Designing a nanobody against a Bacteroidales nucleotidyltransferase domain

An aspartate sits on a strand of this target, with other acidic side chains nearby and hydrophobic ones on either side. A binder that covers it meets charged and oily surfaces at once. The target is a polymerase beta nucleotidyltransferase domain-containing protein from Bacteroidales, and the binder is a nanobody. Nobody has measured binding here: every structure and outcome comes from a predictive model.

The target sequence is: MVGNTSTRLGLTSRHQEIIDRIFSQYPHVEEAIVFGSRAKGNHKPGSDIDIAIKGSALTREDICSLAGAFEESLLPFFVDLLAYSSISNPELKAHIDRVGITIYKQ

The starting nanobody is: EVQLVESGGGLVQPGGSLRLSCAASGFTISSYRVSWVRQAPGKGLEWIGRIAYFDYPYYNPSLKSLVTISRDNSKNTLYLQMNSLRAEDTATYYCARTDVDDPDFKYWGQGTTVTVSS

The two are predicted to dock like this:
Amino acid sequence: MVGNTSTRLGLTSRHQEIIDRIFSQYPHVEEAIVFGSRAKGNHKPGSDIDIAIKGSALTREDICSLAGAFEESLLPFFVDLLAYSSISNPELKAHIDRVGITIYKQ
Amino acid sequence: EVQLVESGGGLVQPGGSLRLSCAASGFTISSYRVSWVRQAPGKGLEWIGRIAYFDYPYYNPSLKSLVTISRDNSKNTLYLQMNSLRAEDTATYYCARTDVDDPDFKYWGQGTTVTVSS
Repeated sequence: MVGNTSTRLGLTSRHQEIIDRIFSQYPHVEEAIVFGSRAKGNHKPGSDIDIAIKGSALTREDICSLAGAFEESLLPFFVDLLAYSSISNPELKAHIDRVGITIYKQ
Repeated sequence: EVQLVESGGGLVQPGGSLRLSCAASGFTISSYRVSWVRQAPGKGLEWIGRIAYFDYPYYNPSLKSLVTISRDNSKNTLYLQMNSLRAEDTATYYCARTDVDDPDFKYWGQGTTVTVSS
């Protein structure tokens, strides 16, 4: 069976459940997009996960609180967050737009 | 050209404090994952912690109470504050960067040496 986005990113169903639960507590999060090595499929075991977050009402306080929630969770890797709207580096933005994989959407 | 230059190392007495700097050039420091890593004499590499895109540091759990990592984006510089230093903190301290789509540390500074001794 093909099409399990979490499996393609090296995430178990339990990992995805934790991610969904955390994001669902933040109504300003409209979409979460995995990028970096996990999106390209060249990650190593234990690699961190890079997530760009979209939301028109998303605040810096939301991102800080999300980072804390992920750090305190049972995920066995770190979650590096970034607000998509704050990206000033055009190469980083192009990477996310080209290879990003949505893992959460309201 | 990507460069990382560490500074601030030296001799410090036990119980002392020290702040190390990692000046980045050739890239914007807030667009990449940049870590502090150390190597004590005769030992392997030990990851200390890092900051990536958002200004939220992550730490090696065994060192979390002893160190603070911060970043000044206007100076394109990463910092490592170390407190209550002990002899076992004697090491060469490096900063290291990955590319966004590559999990391996690709760029390293030459390191700055910290010696904790009376």

Residues are numbered sequentially along each chain, not by an antibody scheme, which makes the target's aspartate Asp80. In the starting model, binder Arg33 and Arg50 form salt bridges with it and with target Asp48, and Arg33 also reaches target Asp50. The binder's CDR2 loop spreads Tyr53, Phe54, Tyr56 and Tyr58 over the strands and a neighbouring helix, while CDR3 aspartates pair with target Lys40 and Lys44. Each variant makes its substitutions in the nanobody, building on the best design so far.

What does Ser31Thr do in CDR1? The predicted effect is negative. Serine rests against target Asn89 and hydrogen bonds to it, whereas threonine only grazes Ser88 and Asn89. Its extra methyl group may keep the hydroxyl from lining up. Binder Tyr53 also loses its hydrogen bond to target Asp50, and the starting design stays.

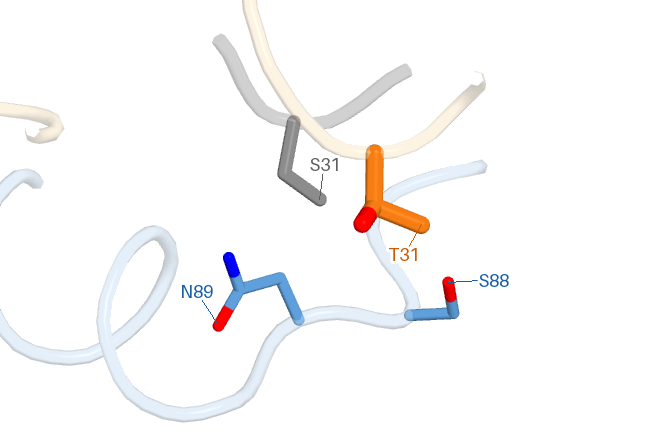
Ser31Thr near target Ser88 and Asn89, with the old side chain in gray, the new one in orange and target residues in blue. These views use one predicted model apiece and draw its polar contacts as dashes; the text goes by what most predictions agree on, which may be fewer bonds.

How do Tyr53Phe and Tyr56Asn fare together in CDR2? They bring a large predicted loss. Tyr53 lies against target Phe35, Asp50, Asp80 and Leu82 and hydrogen bonds to Asp50. Tyr56 covers Ala67, Gly68 and Glu71 on the target helix and hydrogen bonds to Glu71. The variant gives up a hydroxyl at one position and a ring at the other, but the model cannot place it reliably, so there are no new contacts to compare.

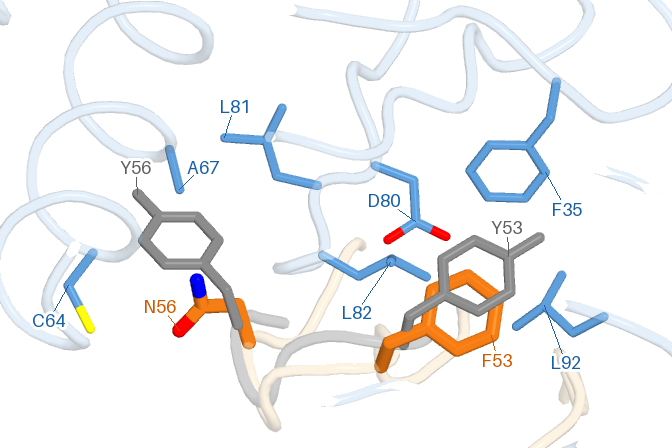
Tyr53Phe and Tyr56Asn, with target residues including Phe35, Ala67, Asp80 and Leu82.

What happens with Ser30Gly in CDR1 and Tyr56Phe in CDR2? Predicted affinity is much lower. Position 30 has no lasting contact with the target before or after. Phe56 keeps target Ala67 but loses Gly68 and Glu71, including the hydrogen bond. Binder Tyr53 also parts from target Asp50, and binder Phe54 loses its backbone hydrogen bond with target Leu81. The missing hydroxyl may let the loop slip, though glycine's flexibility could contribute.

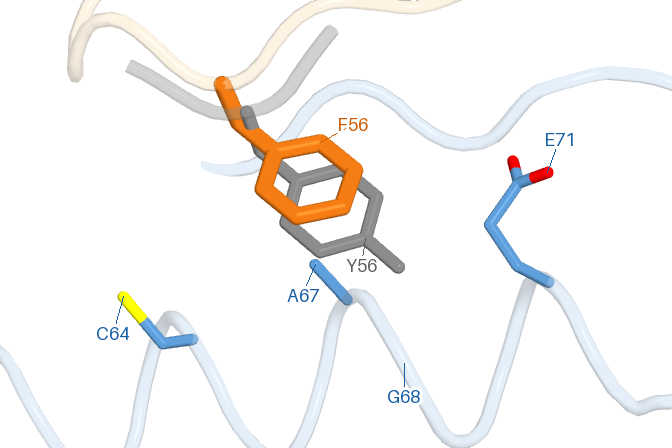
Tyr56Phe beside target Cys64, Ala67, Gly68 and Glu71.

What about Tyr53Leu with Tyr56Phe? The predicted effect is strongly negative, and no dependable binding arrangement emerges. Both new side chains are hydrophobic, but neither can supply the tyrosines' hydrogen bonds to target Asp50 and Glu71, and leucine also lacks the flat ring. Either substitution could be responsible.

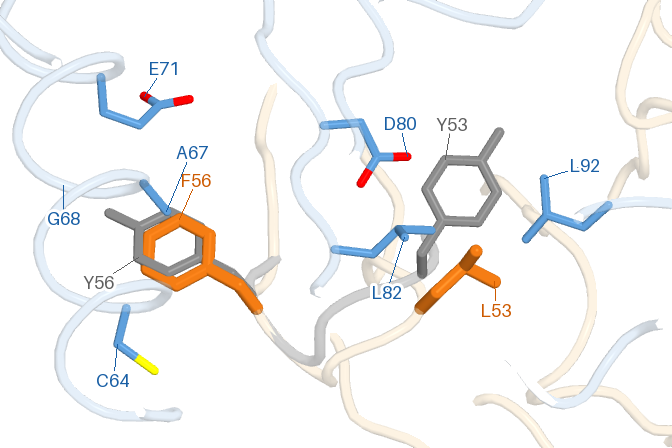
Tyr53Leu and Tyr56Phe, with target residues including Ala67, Glu71, Asp80 and Leu82.

What does Arg50His do in CDR2? It gives a predicted gain. Arginine's salt bridges with target Asp48 and Asp80 become hydrogen bonds from histidine, and contact with target Phe78 remains. Binder Arg33 now settles against target Asp48, and binder Tyr53 reaches target Leu81. With Arg33 already supplying positive charge, a compact polar ring may fit here better than another long cation. This variant becomes the best design so far.

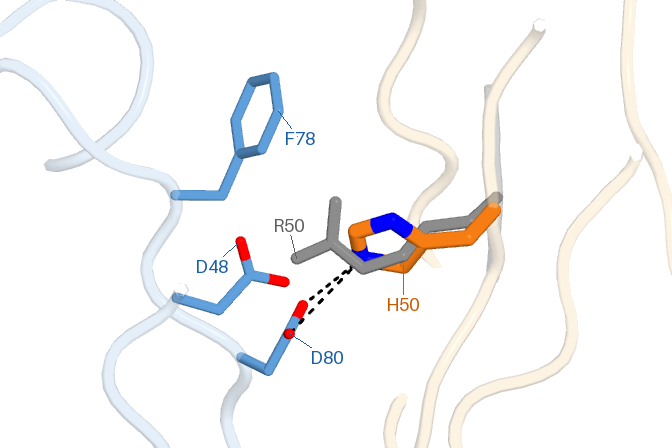
Arg50His beside target Asp48, Phe78 and Asp80.

How does CDR2 respond to Phe54Ser and Tyr58Ile? Predicted affinity is far lower. In the best design so far, Phe54 leans on target Arg60, Ile63 and Cys64 and shares a backbone hydrogen bond with Leu81, but serine only brushes Ile63 and Leu81. Tyr58 lies against target Glu71, Phe78 and Val79 and hydrogen bonds to the Val79 backbone, while isoleucine keeps only Phe78. Both positions lose contact, so they may share the cost.

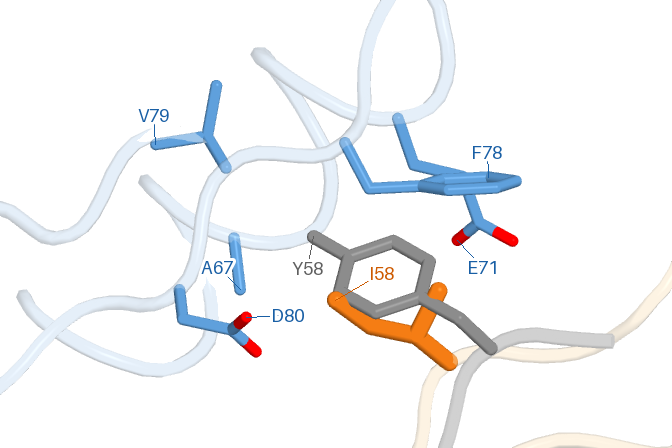
Tyr58Ile, with target residues including Glu71, Phe78 and Val79.

What if the same positions receive Phe54Asn and Tyr58Glu? The result is a large predicted loss, with a complex too uncertain to interpret. Polar side chains replace the rings that covered target Ile63 and Phe78. The glutamate also brings negative charge toward target Glu71 and Asp80, which could repel it.

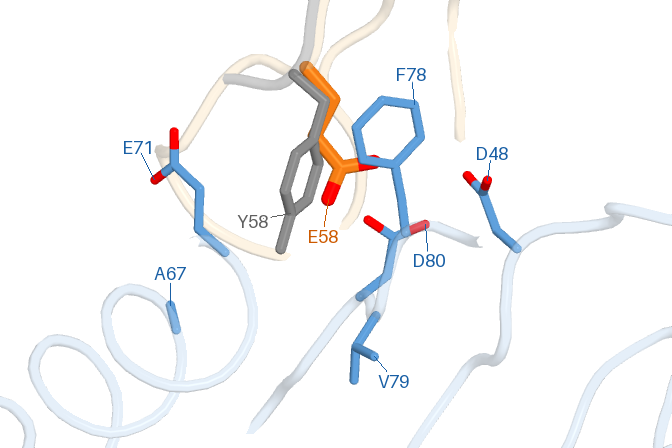
Tyr58Glu, with target residues including Glu71, Phe78, Val79 and Asp80.

What comes of Ala52Tyr and Phe54Trp in CDR2? Their predicted effect is strongly negative, and the model settles on no trustworthy placement. Ala52 sits directly against target Asp80, where there may be little room for a tyrosine. Tryptophan may likewise be too broad for the space beside target Ile63. Crowding is plausible, but the pair does not reveal where.

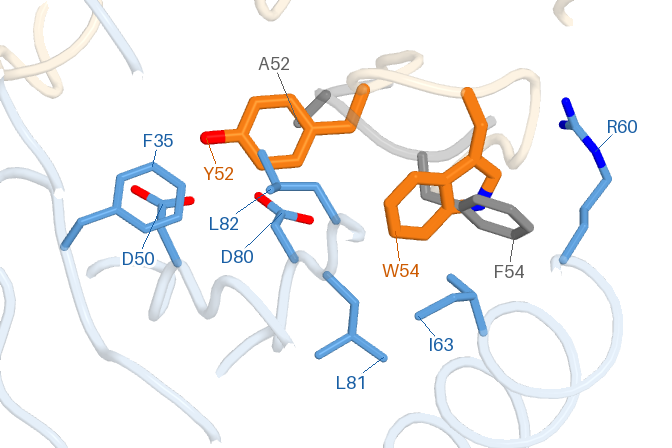
Ala52Tyr and Phe54Trp, with target residues including Arg60, Ile63, Asp80 and Leu81.

What does Tyr53Lys do on its own? Predicted affinity is much lower, and the variant has no reliable modelled position. Lysine might seem suited to target Asp50 and Asp80, but the tyrosine also touches target Phe35, Leu81 and Leu82. A flexible, charged chain probably cannot replace a ring on this partly hydrophobic surface.

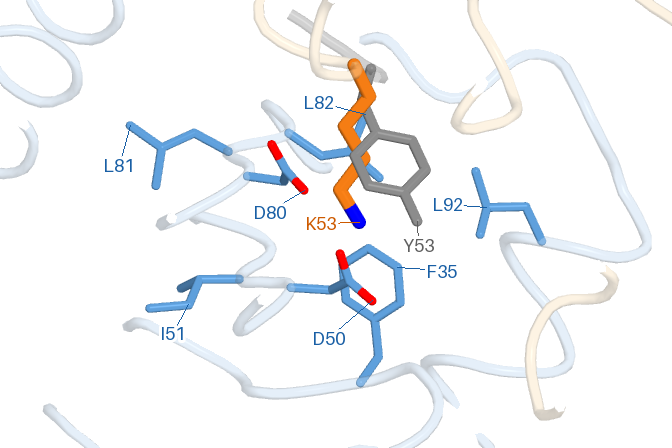
Tyr53Lys overlaid on the earlier design's pose, with target residues including Phe35, Asp50, Asp80 and Leu82.

How do Val100Ile and Phe105Pro fare in CDR3? Predicted affinity is higher. Isoleucine keeps valine's contacts with target Leu92 and His95 and trades Phe35 for Glu91. Position 105 makes no persistent target contact in either form, but binder Pro103 now meets target Ser37, and binder Asp104 nestles against target Lys44. The longer side chain may fit better, or proline may steady the loop. Both substitutions are carried forward.

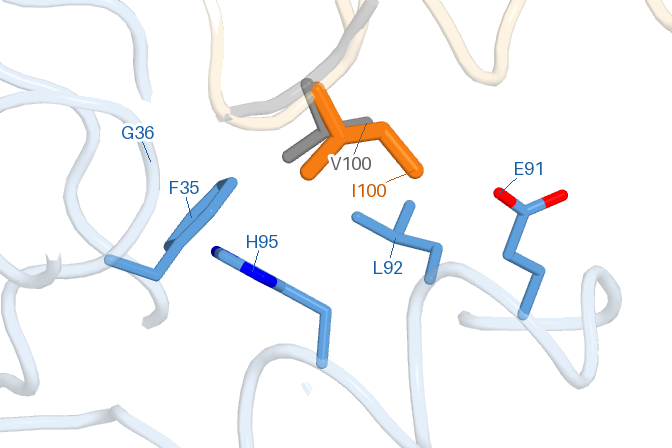
Val100Ile beside target Phe35, Gly36, Glu91, Leu92 and His95.

What follows from Asp55Pro in CDR2 and Asp102Ser in CDR3? The predicted effect is positive. Asp55 has no stable target contact and proline only skims target Arg60, while position 102 lightly touches target Ser37 and Asn42 either way. These contacts do not explain the gain. A stiffer CDR2 or less negative charge near an acidic site might, and both substitutions join the best design so far.

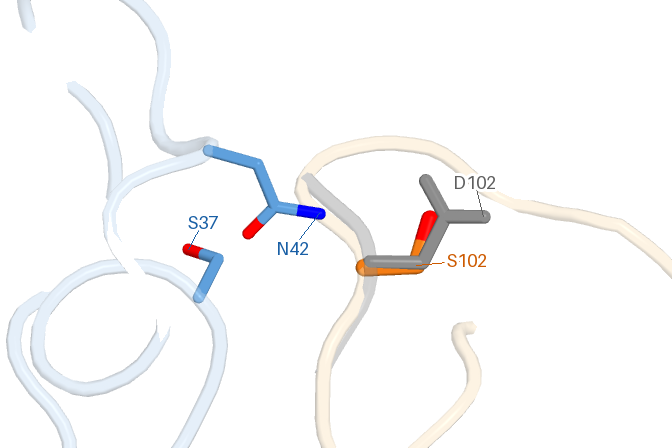
Asp102Ser beside target Ser37 and Asn42.

What do Arg33Lys in CDR1 and Asp101Leu in CDR3 do? They produce a predicted loss. Lysine keeps the salt bridges to target Asp48 and Asp80 but misses Asp50, which arginine's broader tip reaches. Leucine retains the backbone hydrogen bond to target Asn42 and touches Gly36, Lys40 and His95, but cannot form aspartate's salt bridge with Lys40. Binder His50 also loses its hydrogen bond to target Asp48. The new packing apparently does not repay the lost polar interactions.

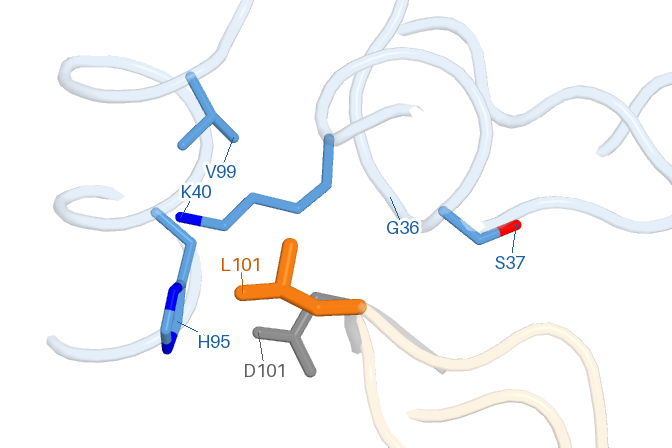
Asp101Leu, with target residues including Gly36, Lys40 and His95.

How about Phe54Met with Ser102Thr? Predicted affinity is lower. Methionine holds on to target Ile63 but loses Arg60, Cys64 and the backbone hydrogen bond with Leu81. Threonine, like serine, only brushes target Ser37 and Asn42. The contact changes point toward position 54, though this variant does not isolate it.

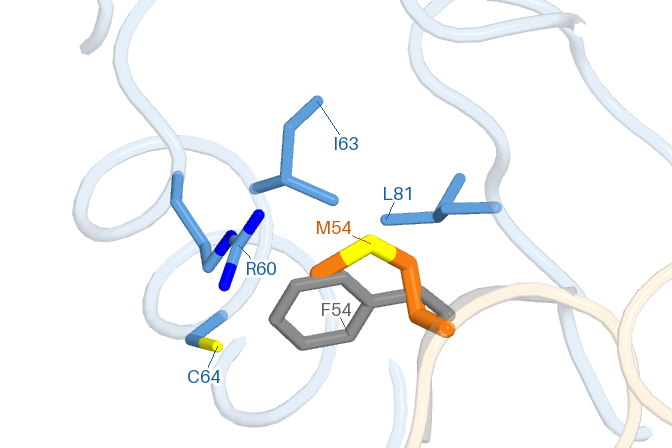
Phe54Met beside target Arg60, Ile63, Cys64 and Leu81.

What happens when His50Arg is combined with Tyr56Phe? A large predicted loss follows. Arginine restores the salt bridges to target Asp48 and Asp80, while binder Tyr53 exchanges target Leu81 for Leu92. Phe56 still covers the target helix but has no hydrogen bond to Glu71. Undoing the earlier gain at position 50 and removing the hydroxyl probably both contribute.

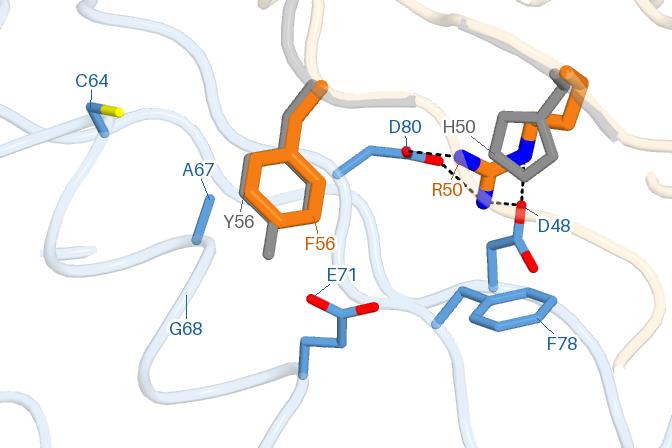
His50Arg and Tyr56Phe, with target residues including Asp48, Ala67, Glu71 and Asp80.

What does Phe54Ser do alone? Its predicted effect is strongly negative. The backbone hydrogen bond with target Leu81 survives, but the contacts with Arg60, Ile63 and Cys64 vanish. Binder Tyr53 also loses target Asp80 and Leu81, and binder Tyr56 loses target Gly68. Here the loss traces to a single side chain, suggesting that the ring both grips the helix and helps seat its neighbours.

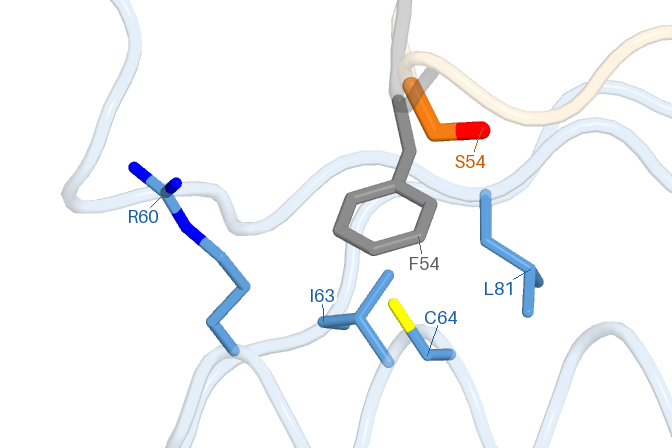
Phe54Ser beside target Arg60, Ile63, Cys64 and Leu81.

How does Tyr56Phe fare alongside Ser102Asp? Predicted affinity comes out lower. Phe56 stays against target Ala67, Gly68 and Glu71 but lacks the hydrogen bond, and position 102 remains at the fringe of target Ser37 and Asn42. Every variant containing Tyr56Phe has shown a predicted loss, which suggests that the hydroxyl matters, although each also carries another substitution.

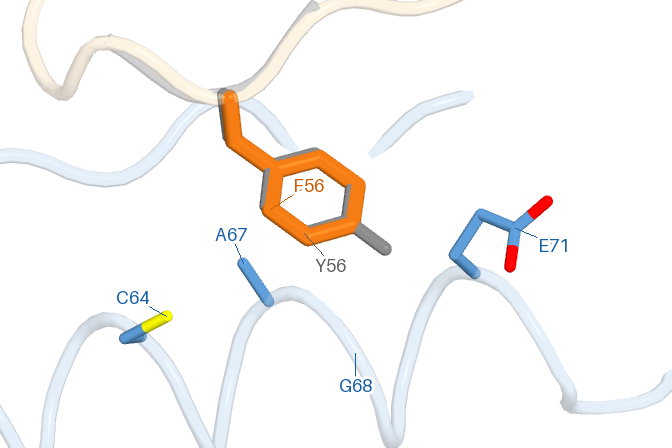
Tyr56Phe with target Cys64, Ala67, Gly68 and Glu71.

What is the effect of Tyr53His and Ile100Ala? It is a large predicted loss. Histidine keeps target Phe35 and Leu82 and picks up Leu92, but leaves Asp50, Asp80 and Leu81. Alanine keeps target His95 and gains a backbone hydrogen bond with Ser37, but loses Glu91 and Leu92. Both side chains are smaller and probably fill their spaces less well.

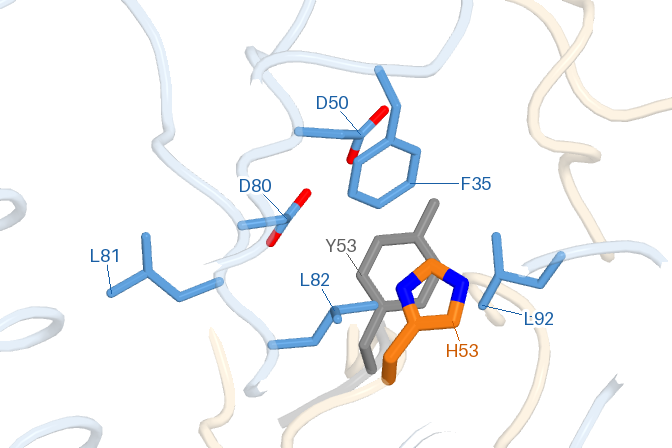
Tyr53His, with target residues including Phe35, Asp50, Asp80 and Leu92.

The best design overall carries Arg50His, Asp55Pro, Val100Ile, Asp102Ser and Phe105Pro. Its predicted affinity is much higher than that of the starting nanobody, and its interface is modelled with confidence.

Its sequence is: EVQLVESGGGLVQPGGSLRLSCAASGFTISSYRVSWVRQAPGKGLEWIGHIAYFPYPYYNPSLKSLVTISRDNSKNTLYLQMNSLRAEDTATYYCARTDIDSPDPKYWGQGTTVTVSS

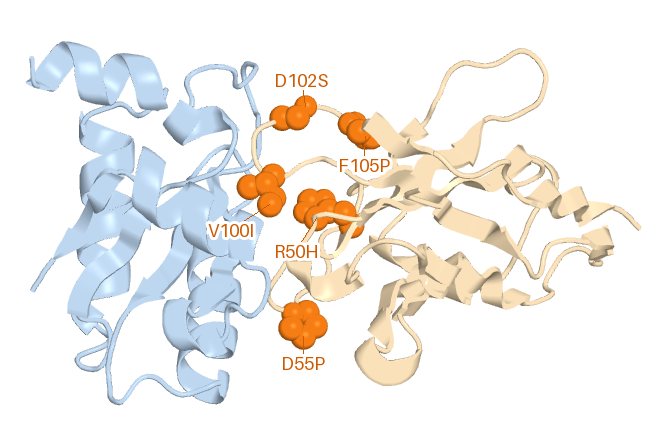
The whole final complex, with the target in pale blue, the binder in pale orange and side chains that differ from the start as orange spheres.

Against this target, the predictions favor an aromatic CDR2. Binder Tyr53 spans the mixed surface around target Phe35 and Asp80, and binder Phe54 lies on the helix at target Ile63. Single substitutions support both. Binder Tyr56 and Tyr58 combine ring contacts with hydrogen bonds to target Glu71 and the Val79 backbone respectively, though the evidence for them comes from paired substitutions.

At the target's acidic cluster, the predictions favor binder Arg33 for charge, histidine over arginine at position 50, and probably a small residue at 52. In CDR3, the favored design sets hydrophobic Ile100 against target Leu92 and His95, and pairs Asp101 and Asp104 with target Lys40 and Lys44. Binder Pro55, Ser102 and Pro105 accompany predicted gains, but their separate contributions are unknown. The changes the predictions discourage are shrinking the CDR2 rings or replacing them with charges, stripping the tyrosine hydroxyls, enlarging positions 52 and 54 together, and giving up salt bridges at 33 and 101.